Mutating a nanobody against a Chloroflexota nucleotidyltransferase domain

The target is a nucleotidyltransferase domain-containing protein from Chloroflexota, possibly just one domain of it: MSAAQKQGVSADTLNKIVEKLVALASPSKIILFGSNARGEATPRSDLDILVIERELTTQHAEALRLGRALRHFMLPIDLVVVSETQFNRYRQVPGTVYYNSQKEGRVLYAQ

The starting binder is a 124-residue nanobody: QVQLQESGGGLVQPGGSLRLSCAASGRTFSRGVMGWFRQAPGKGREFVASINWDGSETDYTDSVKGRFTISRDNAKNTMYLQMNNLKPEDTATYYCARSNMGLLNRKESVYNHWGQGTQVTVSS

The predicted pose of the binder on its target:
Amino acid sequence: MSAAQKQGVSADTLNKIVEKLVALASPSKIILFGSNARGEATPRSDLDILVIERELTTQHAEALRLGRALRHFMLPIDLVVVSETQFNRYRQVPGTVYYNSQKEGRVLYAQ
Amino acid sequence: QVQLQESGGGLVQPGGSLRLSCAASGRTFSRGVMGWFRQAPGKGREFVASINWDGSETDYTDSVKGRFTISRDNAKNTMYLQMNNLKPEDTATYYCARSNMGLLNRKESVYNHWGQGTQVTVSS
């Protein structure tokens, strides 16, 4: 049982969010990170989600596109969108979101 | 692609035990939910057990709780189903399956990779 499930975000809701992201971005992996992944989330906590795409040309524009598509869930979703190359390059570098998400994140989807 | 192959099925007497194995090819084995389903002749395929990617969460259909144990060894890319106290109603073809989703789920439709099946027959 994830902390997000325990604090109000159900597994069903997370699965629906993941299904929407998969349909829009065809990601290679989606990772829940931050306080929800650590079991420390409150109802006011952001739902921190890392979306890893095989290829990505404009990180900011992609994050906005996906964020707009998730608005109807009415949740404070914080998306970080990166390429596989960037994730793989920095996943072993302490202090990065990539390292922390690999270390303490919960994988919600993986091709 | 992920390829799945079951083994360990066979004929066993009631009360006996079997261990099923599901070998997966590729590195993606360690990243998805794995499950066991079974199908008796003339019936639909039903959920048996599931396990998340690191083995920290498991789920079982009620009729096998306490008798079956799902496990995985990600170093060997293999999932197991230990079946104890087997009963005639456990007779079925057992299929391993994998989903790209990270949360446990009993729905057959969420699993998108399937093995060929291994026969388990429980008969005196």
């Amino acid at each position: 049982m994830s902390a997000a499930q325990k604090q109000g975000v159900s597994a069903d809701t997370l699965n629906k969010i993941v299904e929407k992201l998969v349909a829009l971005a065809s990601p290679s992996k989606i990772i829940l990170f931050g306080s929800n992944a650590r079991g420390e989330a409150t109802p006011r906590s952001d739902l921190d989600i890392l979306v890893i795409e095989r290829e990505l040309t404009t990180q900011h524009a992609e994050a906005l596109r996906l964020g707009r598509a998730l608005r109807h869930f009415m949740l404070p979703i914080d998306l970080v969108v990166v390429s596989e190359t960037q994730f793989n390059r920095y996943r072993q570098v302490p202090g990065t979101v990539y390292y922390n998400s690999q270390k303490e994140g919960r994988v919600l989807y993986a091709q | 692609q992920v390829q799945l192959q079951e083994s360990g099925g066979g004929l066993v007497q009631p009360g006996g035990s079997l261990r099923l194995s599901c070998a997966a090819s590729g590195r993606t084995f360690s990243r998805g939910v794995m499950g066991w389903f079974r199908q008796a002749p003339g019936k639909g395929r039903e959920f048996v057990a599931s396990i998340n990617w690191d083995g920290s969460e498991t789920d079982y259909t009620d009729s096998v709780k306490g008798r079956f144990t799902i496990s995985r060894d990600n170093a060997k890319n293999t999932m197991y189903l230990q079946m104890n106290n087997l009963k005639p109603e456990d007779t079925a073809t057992y299929y391993c399956a994998r989903s790209n989703m990270g949360l446990l789920n009993r729905k057959e439709s969420v699993y998108n990779h399937w093995g060929q099946g291994t026969q388990v027959t429980v008969s005196s």

Numbering runs sequentially along each chain, without an antibody scheme. All structures and binding outcomes here are computed predictions, not measurements.

The nanobody sits mainly through CDR3, which spans a target helix and strand. On the strand side, binder N100 rests against target Y109 and A110, and binder N100 and G102 form backbone-to-backbone hydrogen bonds with target A110 and L108, respectively. On the helix side, binder M101 lies against target N15 and V18, while binder L103 nestles among target A11, L14, N15 and the strand's L108. In CDR2, binder E57 forms a salt bridge with target R106.

Each variant is made from, and compared with, the best design so far, called the parent. Mutations always refer to the binder.

Is T28N+L103Y expected to keep, gain or lose binding?

Prediction: It is likely to lose a great deal. Binder T28, in CDR1, has no lasting contact, whereas L103 fits among target A11, L14, N15 and L108. The variant cannot be placed reliably. A bulky tyrosine may crowd that mostly nonpolar patch, though the mutations are not tested separately. The parent stays.

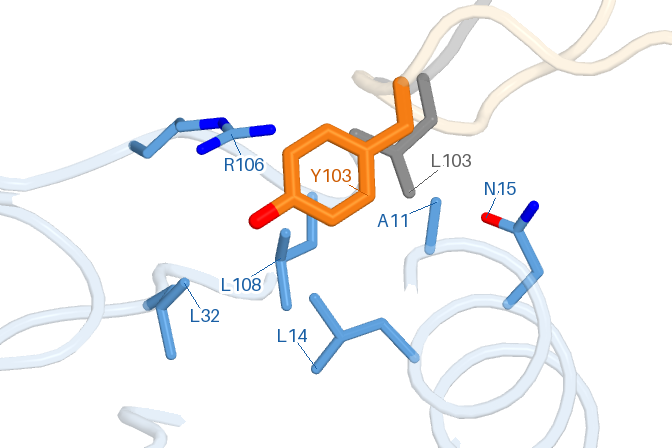
L103Y near target A11, L14, N15 and L108, with the old side chain gray, the new one orange and target residues blue. Here and below, any dashes link polar atoms that lie close in one sampled model; only those that persist from model to model count as bonds in the text.

How does W53M+L103M bind compared with the parent?

Prediction: It binds more weakly, with no dependable placement. Binder W53, in CDR2, is not steadily in touch with the target, though it could support the loops. Methionine at 103 remains hydrophobic but trades leucine's compact fork for a flexible chain. Either change could be responsible, and neither is kept.

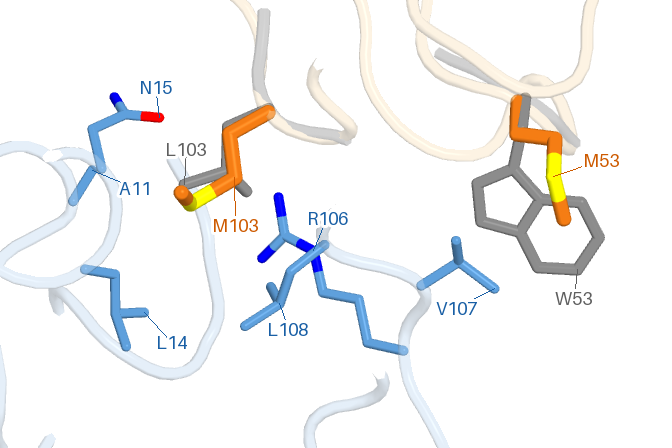
L103M and W53M, with target A11, L14, N15, V107 and L108.

Before N100T goes on the order sheet, is it expected to hurt binding?

Prediction: Yes, binding suffers. Binder N100 lies against target Y109 and bonds to the backbone of A110, while the threonine variant finds no clear pose. Branching right beside the backbone may disturb the loop's shape there. Asparagine stays.

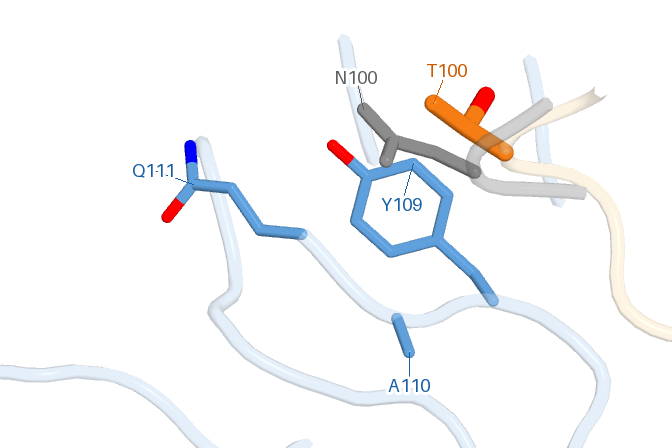
N100T beside target Y109, A110 and Q111.

Is F29N bad news for predicted binding?

Prediction: No, binding rises. Neither phenylalanine nor asparagine at this CDR1 position holds a steady contact, but nearby binder R31 now leans on target V107. Removing the aromatic ring may let CDR1 settle closer to the strand, an indirect benefit. F29N joins the parent.

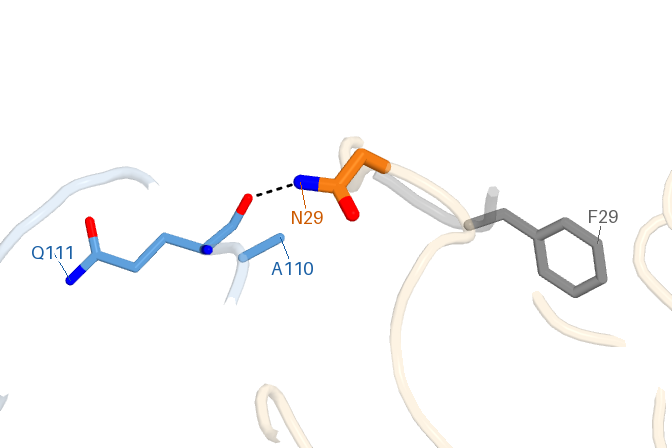
F29N with target A110 and Q111.

Should R31I+N105T go into an affinity-maturation round?

Prediction: No, it seems to undermine binding. In the parent, binder R31 meets target V107, and N105 in CDR3 grazes target N15. The variant's position is uncertain, and these modest contacts do not reveal which mutation costs more. Both are dropped.

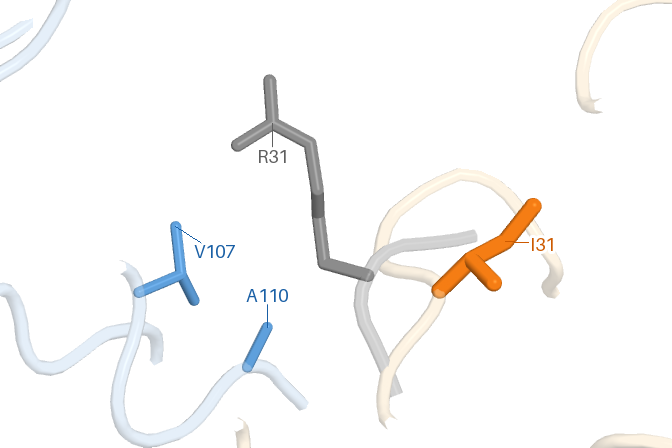
R31I near target V107 and A110.

Would N100D be expected to keep, gain or lose binding?

Prediction: A large loss is likely, and no convincing complex forms. Aspartate is nearly the shape of asparagine, but it is charged and lacks the amide's hydrogen-bond donor. Either difference could be costly against target Y109 and A110. The parent is unchanged.

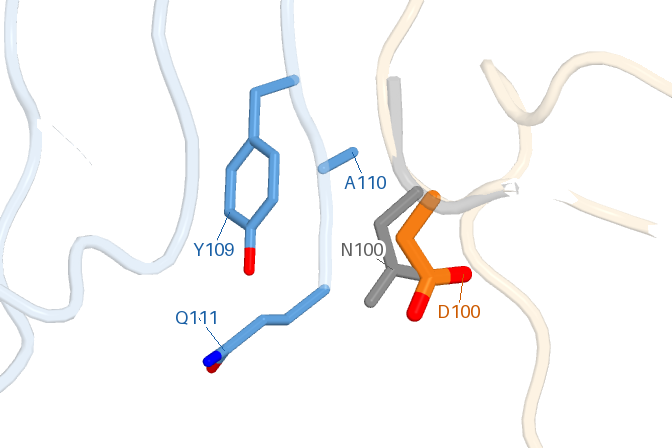
N100D laid onto the parent's pose, beside target Y109, A110 and Q111.

How does L103M alone compare with the parent?

Prediction: It binds far more weakly. Binder L103 in this parent touches target A11, L14, N15, R106 and L108, whereas the methionine variant has no trustworthy pose. With the mutation isolated, the inference is that this hollow between helix and strand needs the right shape as well as hydrophobicity. Leucine stays.

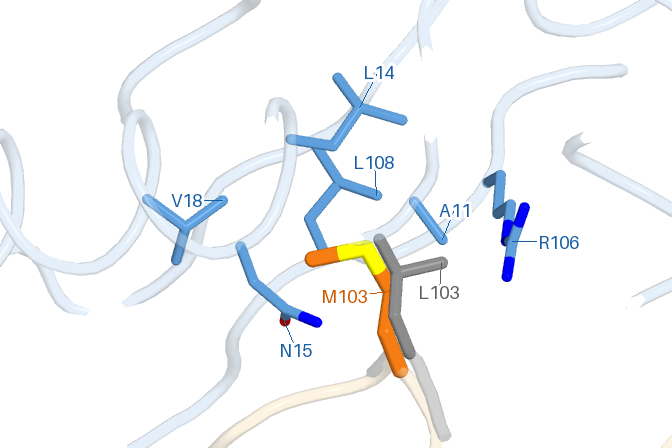
L103M among target A11, L14, N15, V18, R106 and L108.

If L103G is ordered, should binding be expected to suffer?

Prediction: Yes, severely. Glycine removes the side chain that reaches target A11, L14 and L108, and the variant does not dock convincingly. An empty hollow and a floppier CDR3 are both plausible causes. The mutation is discarded.

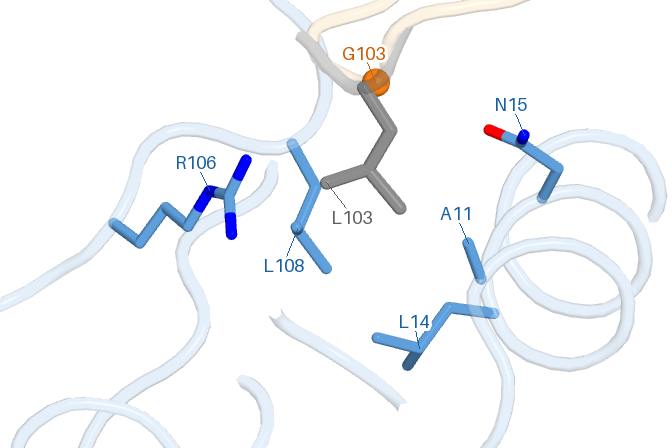
L103G laid onto the parent's pose, facing target A11, L14, N15 and L108.

Does G102P spell trouble for predicted binding?

Prediction: Yes, binding falls sharply. Binder G102 pairs its backbone with that of target L108, and with proline no reliable pose remains. Proline has no backbone NH to donate and restricts the chain's angles, so it probably disrupts pairing along the strand. Glycine stays.

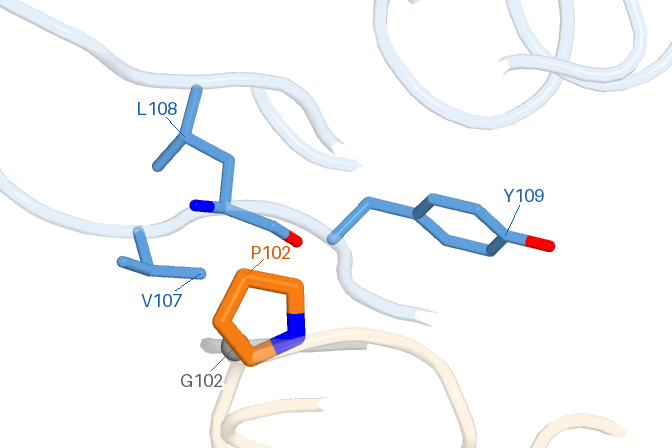
G102P laid onto the parent's pose, alongside target V107, L108 and Y109.

Does V110Y belong in a maturation round?

Prediction: No, it seems to undermine binding badly. Binder V110, late in CDR3, only brushes target E19, yet the tyrosine variant cannot be placed with confidence. So light a contact does not explain the loss, though the large ring might crowd the helix or reshape the loop. Valine stays.

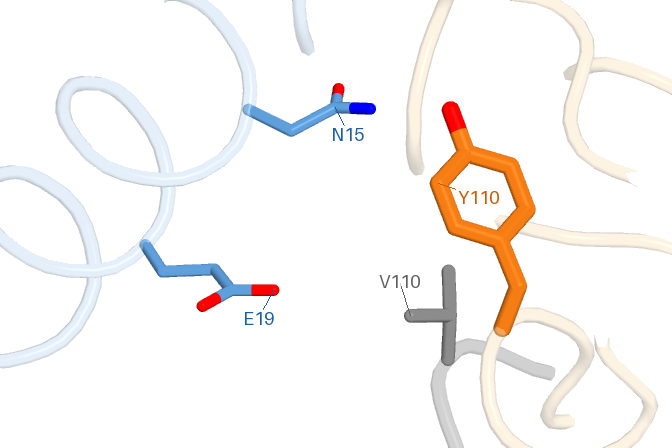
V110Y near target N15 and E19.

Is N100I likely to keep, gain or lose binding?

Prediction: It is likely to lose heavily. The fit of binder N100 against target Y109 and A110 gives way to an uncertain placement. Isoleucine, like threonine, branches next to the backbone, and it offers no polar group, so both shape and chemistry may count against it. It is not kept.

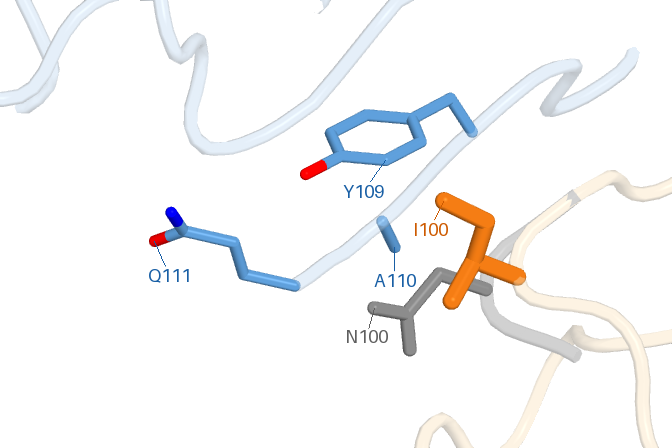
N100I beside target Y109, A110 and Q111.

How does N100L bind relative to the parent?

Prediction: It binds more weakly. Yet leucine preserves the contacts with target Y109 and A110, including the backbone hydrogen bond, and also reaches target Q111. Binder E57 even gains a hydrogen bond to the backbone of target S2. These contacts do not explain the loss. Taken together, the replacements suggest that asparagine's neutral, polar amide matters along with its shape, so it stays.

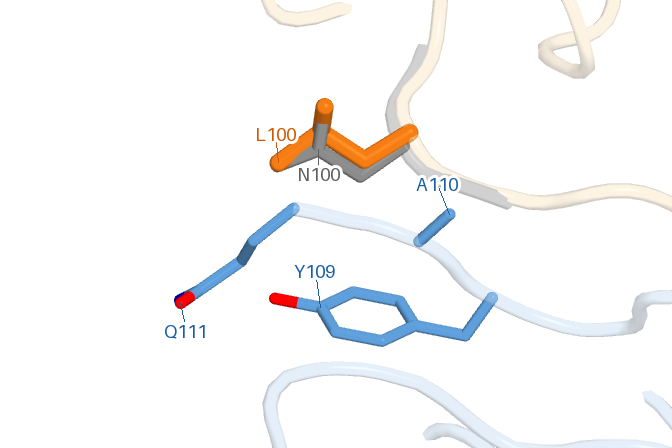
N100L with target Y109, A110 and Q111.

Before ordering L103A+L104P, should we expect it to hurt binding?

Prediction: Yes, greatly, and no clear pose emerges. Alanine is probably too short to reach across target A11, L14 and L108 as binder L103 does. Binder L104 only skims target N15, but proline there could distort CDR3. Their shares of the loss are unknown, and neither is kept.

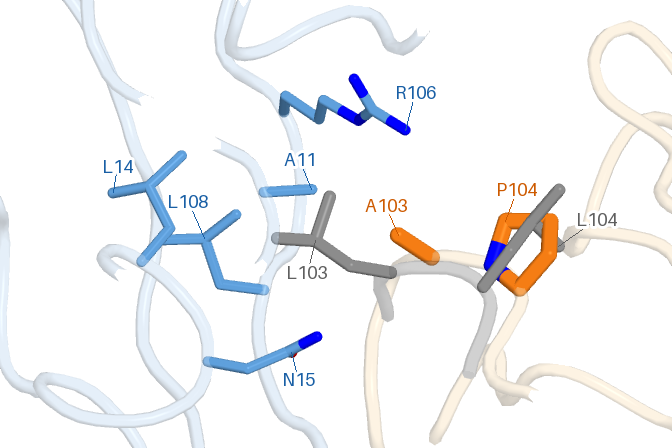
L103A and L104P laid onto the parent's pose, near target A11, L14, N15 and L108.

Is V33I+M101F unwelcome news for predicted binding?

Prediction: No, binding rises. Binder position 33, in CDR1, has no persistent contact before or after. Where binder M101 touched target N15 and V18, F101 meets V18, E19 and Y109, linking helix and strand. Binder N29 now rests on target A110 and hydrogen-bonds to its backbone, and the backbone of binder L104 bonds to target N15. The ring plausibly fills the space better, but I33 may help from within, so credit belongs to the pair. Both enter the parent.

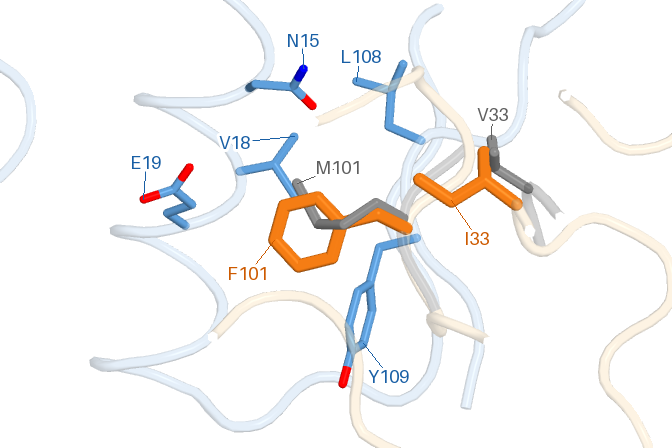
M101F and V33I, with target N15, V18, E19, L108 and Y109.

Should R31V go into a maturation round?

Prediction: Yes, it seems to boost binding. Binder R31 touches target V107, while valine touches both V107 and A110. Binder N29 loses its packing against target A110 but keeps the hydrogen bond. A compact nonpolar side chain seems to suit this surface better than a long charged one. The earlier loss with R31I+N105T could reflect isoleucine's extra bulk, N105T or the different parent. R31V is carried forward.

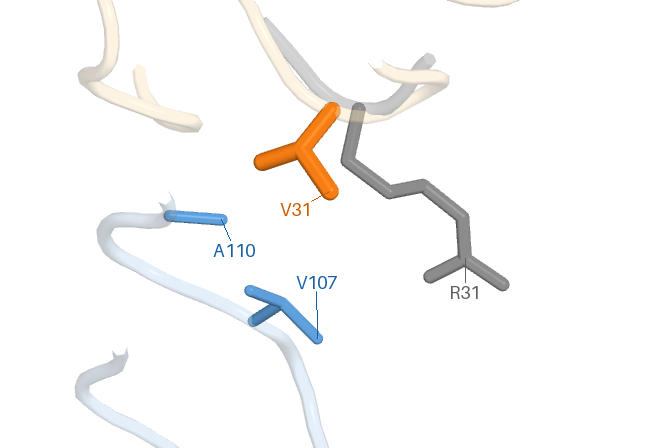
R31V against target V107 and A110.

Is N100T+L104I expected to keep, gain or lose binding?

Prediction: A large loss is likely. The parent's binder N100 bonds to target A110 and its L104 backbone to target N15, but the variant has no dependable placement. N100T already lowered predicted binding alone in the starting design, and the effect of L104I cannot be separated. The parent stays.

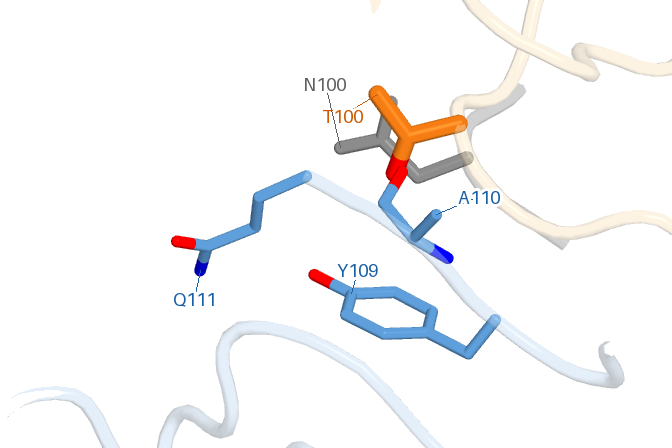
N100T laid onto the parent's pose, beside target Y109, A110 and Q111.

How does L104G+K107Y bind compared with the parent?

Prediction: It binds far more weakly, without a convincing pose. Binder K107, in CDR3, lies against target E19 and forms a salt bridge that tyrosine cannot make. Glycine could still offer the backbone bond from binder position 104 to target N15, but may loosen the loop. Either could contribute, and both are dropped.

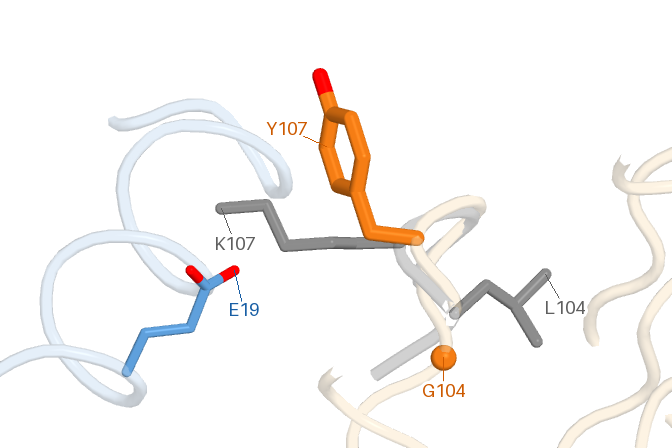
K107Y and L104G laid onto the parent's pose, with target E19.

The best design overall carries F29N+R31V+V33I+M101F: QVQLQESGGGLVQPGGSLRLSCAASGRTNSVGIMGWFRQAPGKGREFVASINWDGSETDYTDSVKGRFTISRDNAKNTMYLQMNNLKPEDTATYYCARSNFGLLNRKESVYNHWGQGTQVTVSS

Its predicted binding is far better than that of the start, although confidence in the modelled interface is only moderate.

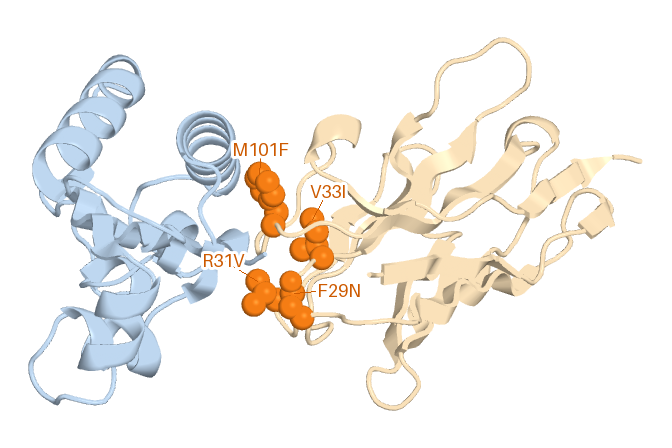
The whole final complex, with the target pale blue, the binder pale orange and side chains that differ from the start as orange spheres.

The predictions favor a CDR3 that pairs with the target's strand while filling the space beside its helix. That calls for asparagine at binder position 100 against target Y109 and A110, glycine at 102 against target L108, and leucine at 103 among target A11, L14 and L108. Phenylalanine at binder 101, tested only together with I33, spans target V18, E19 and Y109.

Around this core, they favor polar partners for the helix: the binder's L104 backbone bonds to target N15, while binder N105 and K107 engage target E19, with binder V110 alongside. On the strand, binder E57 pairs with target R106, and CDR1 does best with a small polar N29 and a compact nonpolar V31 near target A110 and V107.

The predictions discourage charged, hydrophobic or beta-branched replacements at binder 100, proline at 102, shrinking or reshaping L103, and a bulky ring at 110. Removing the K107 charge is also suspect, though it is never tested alone.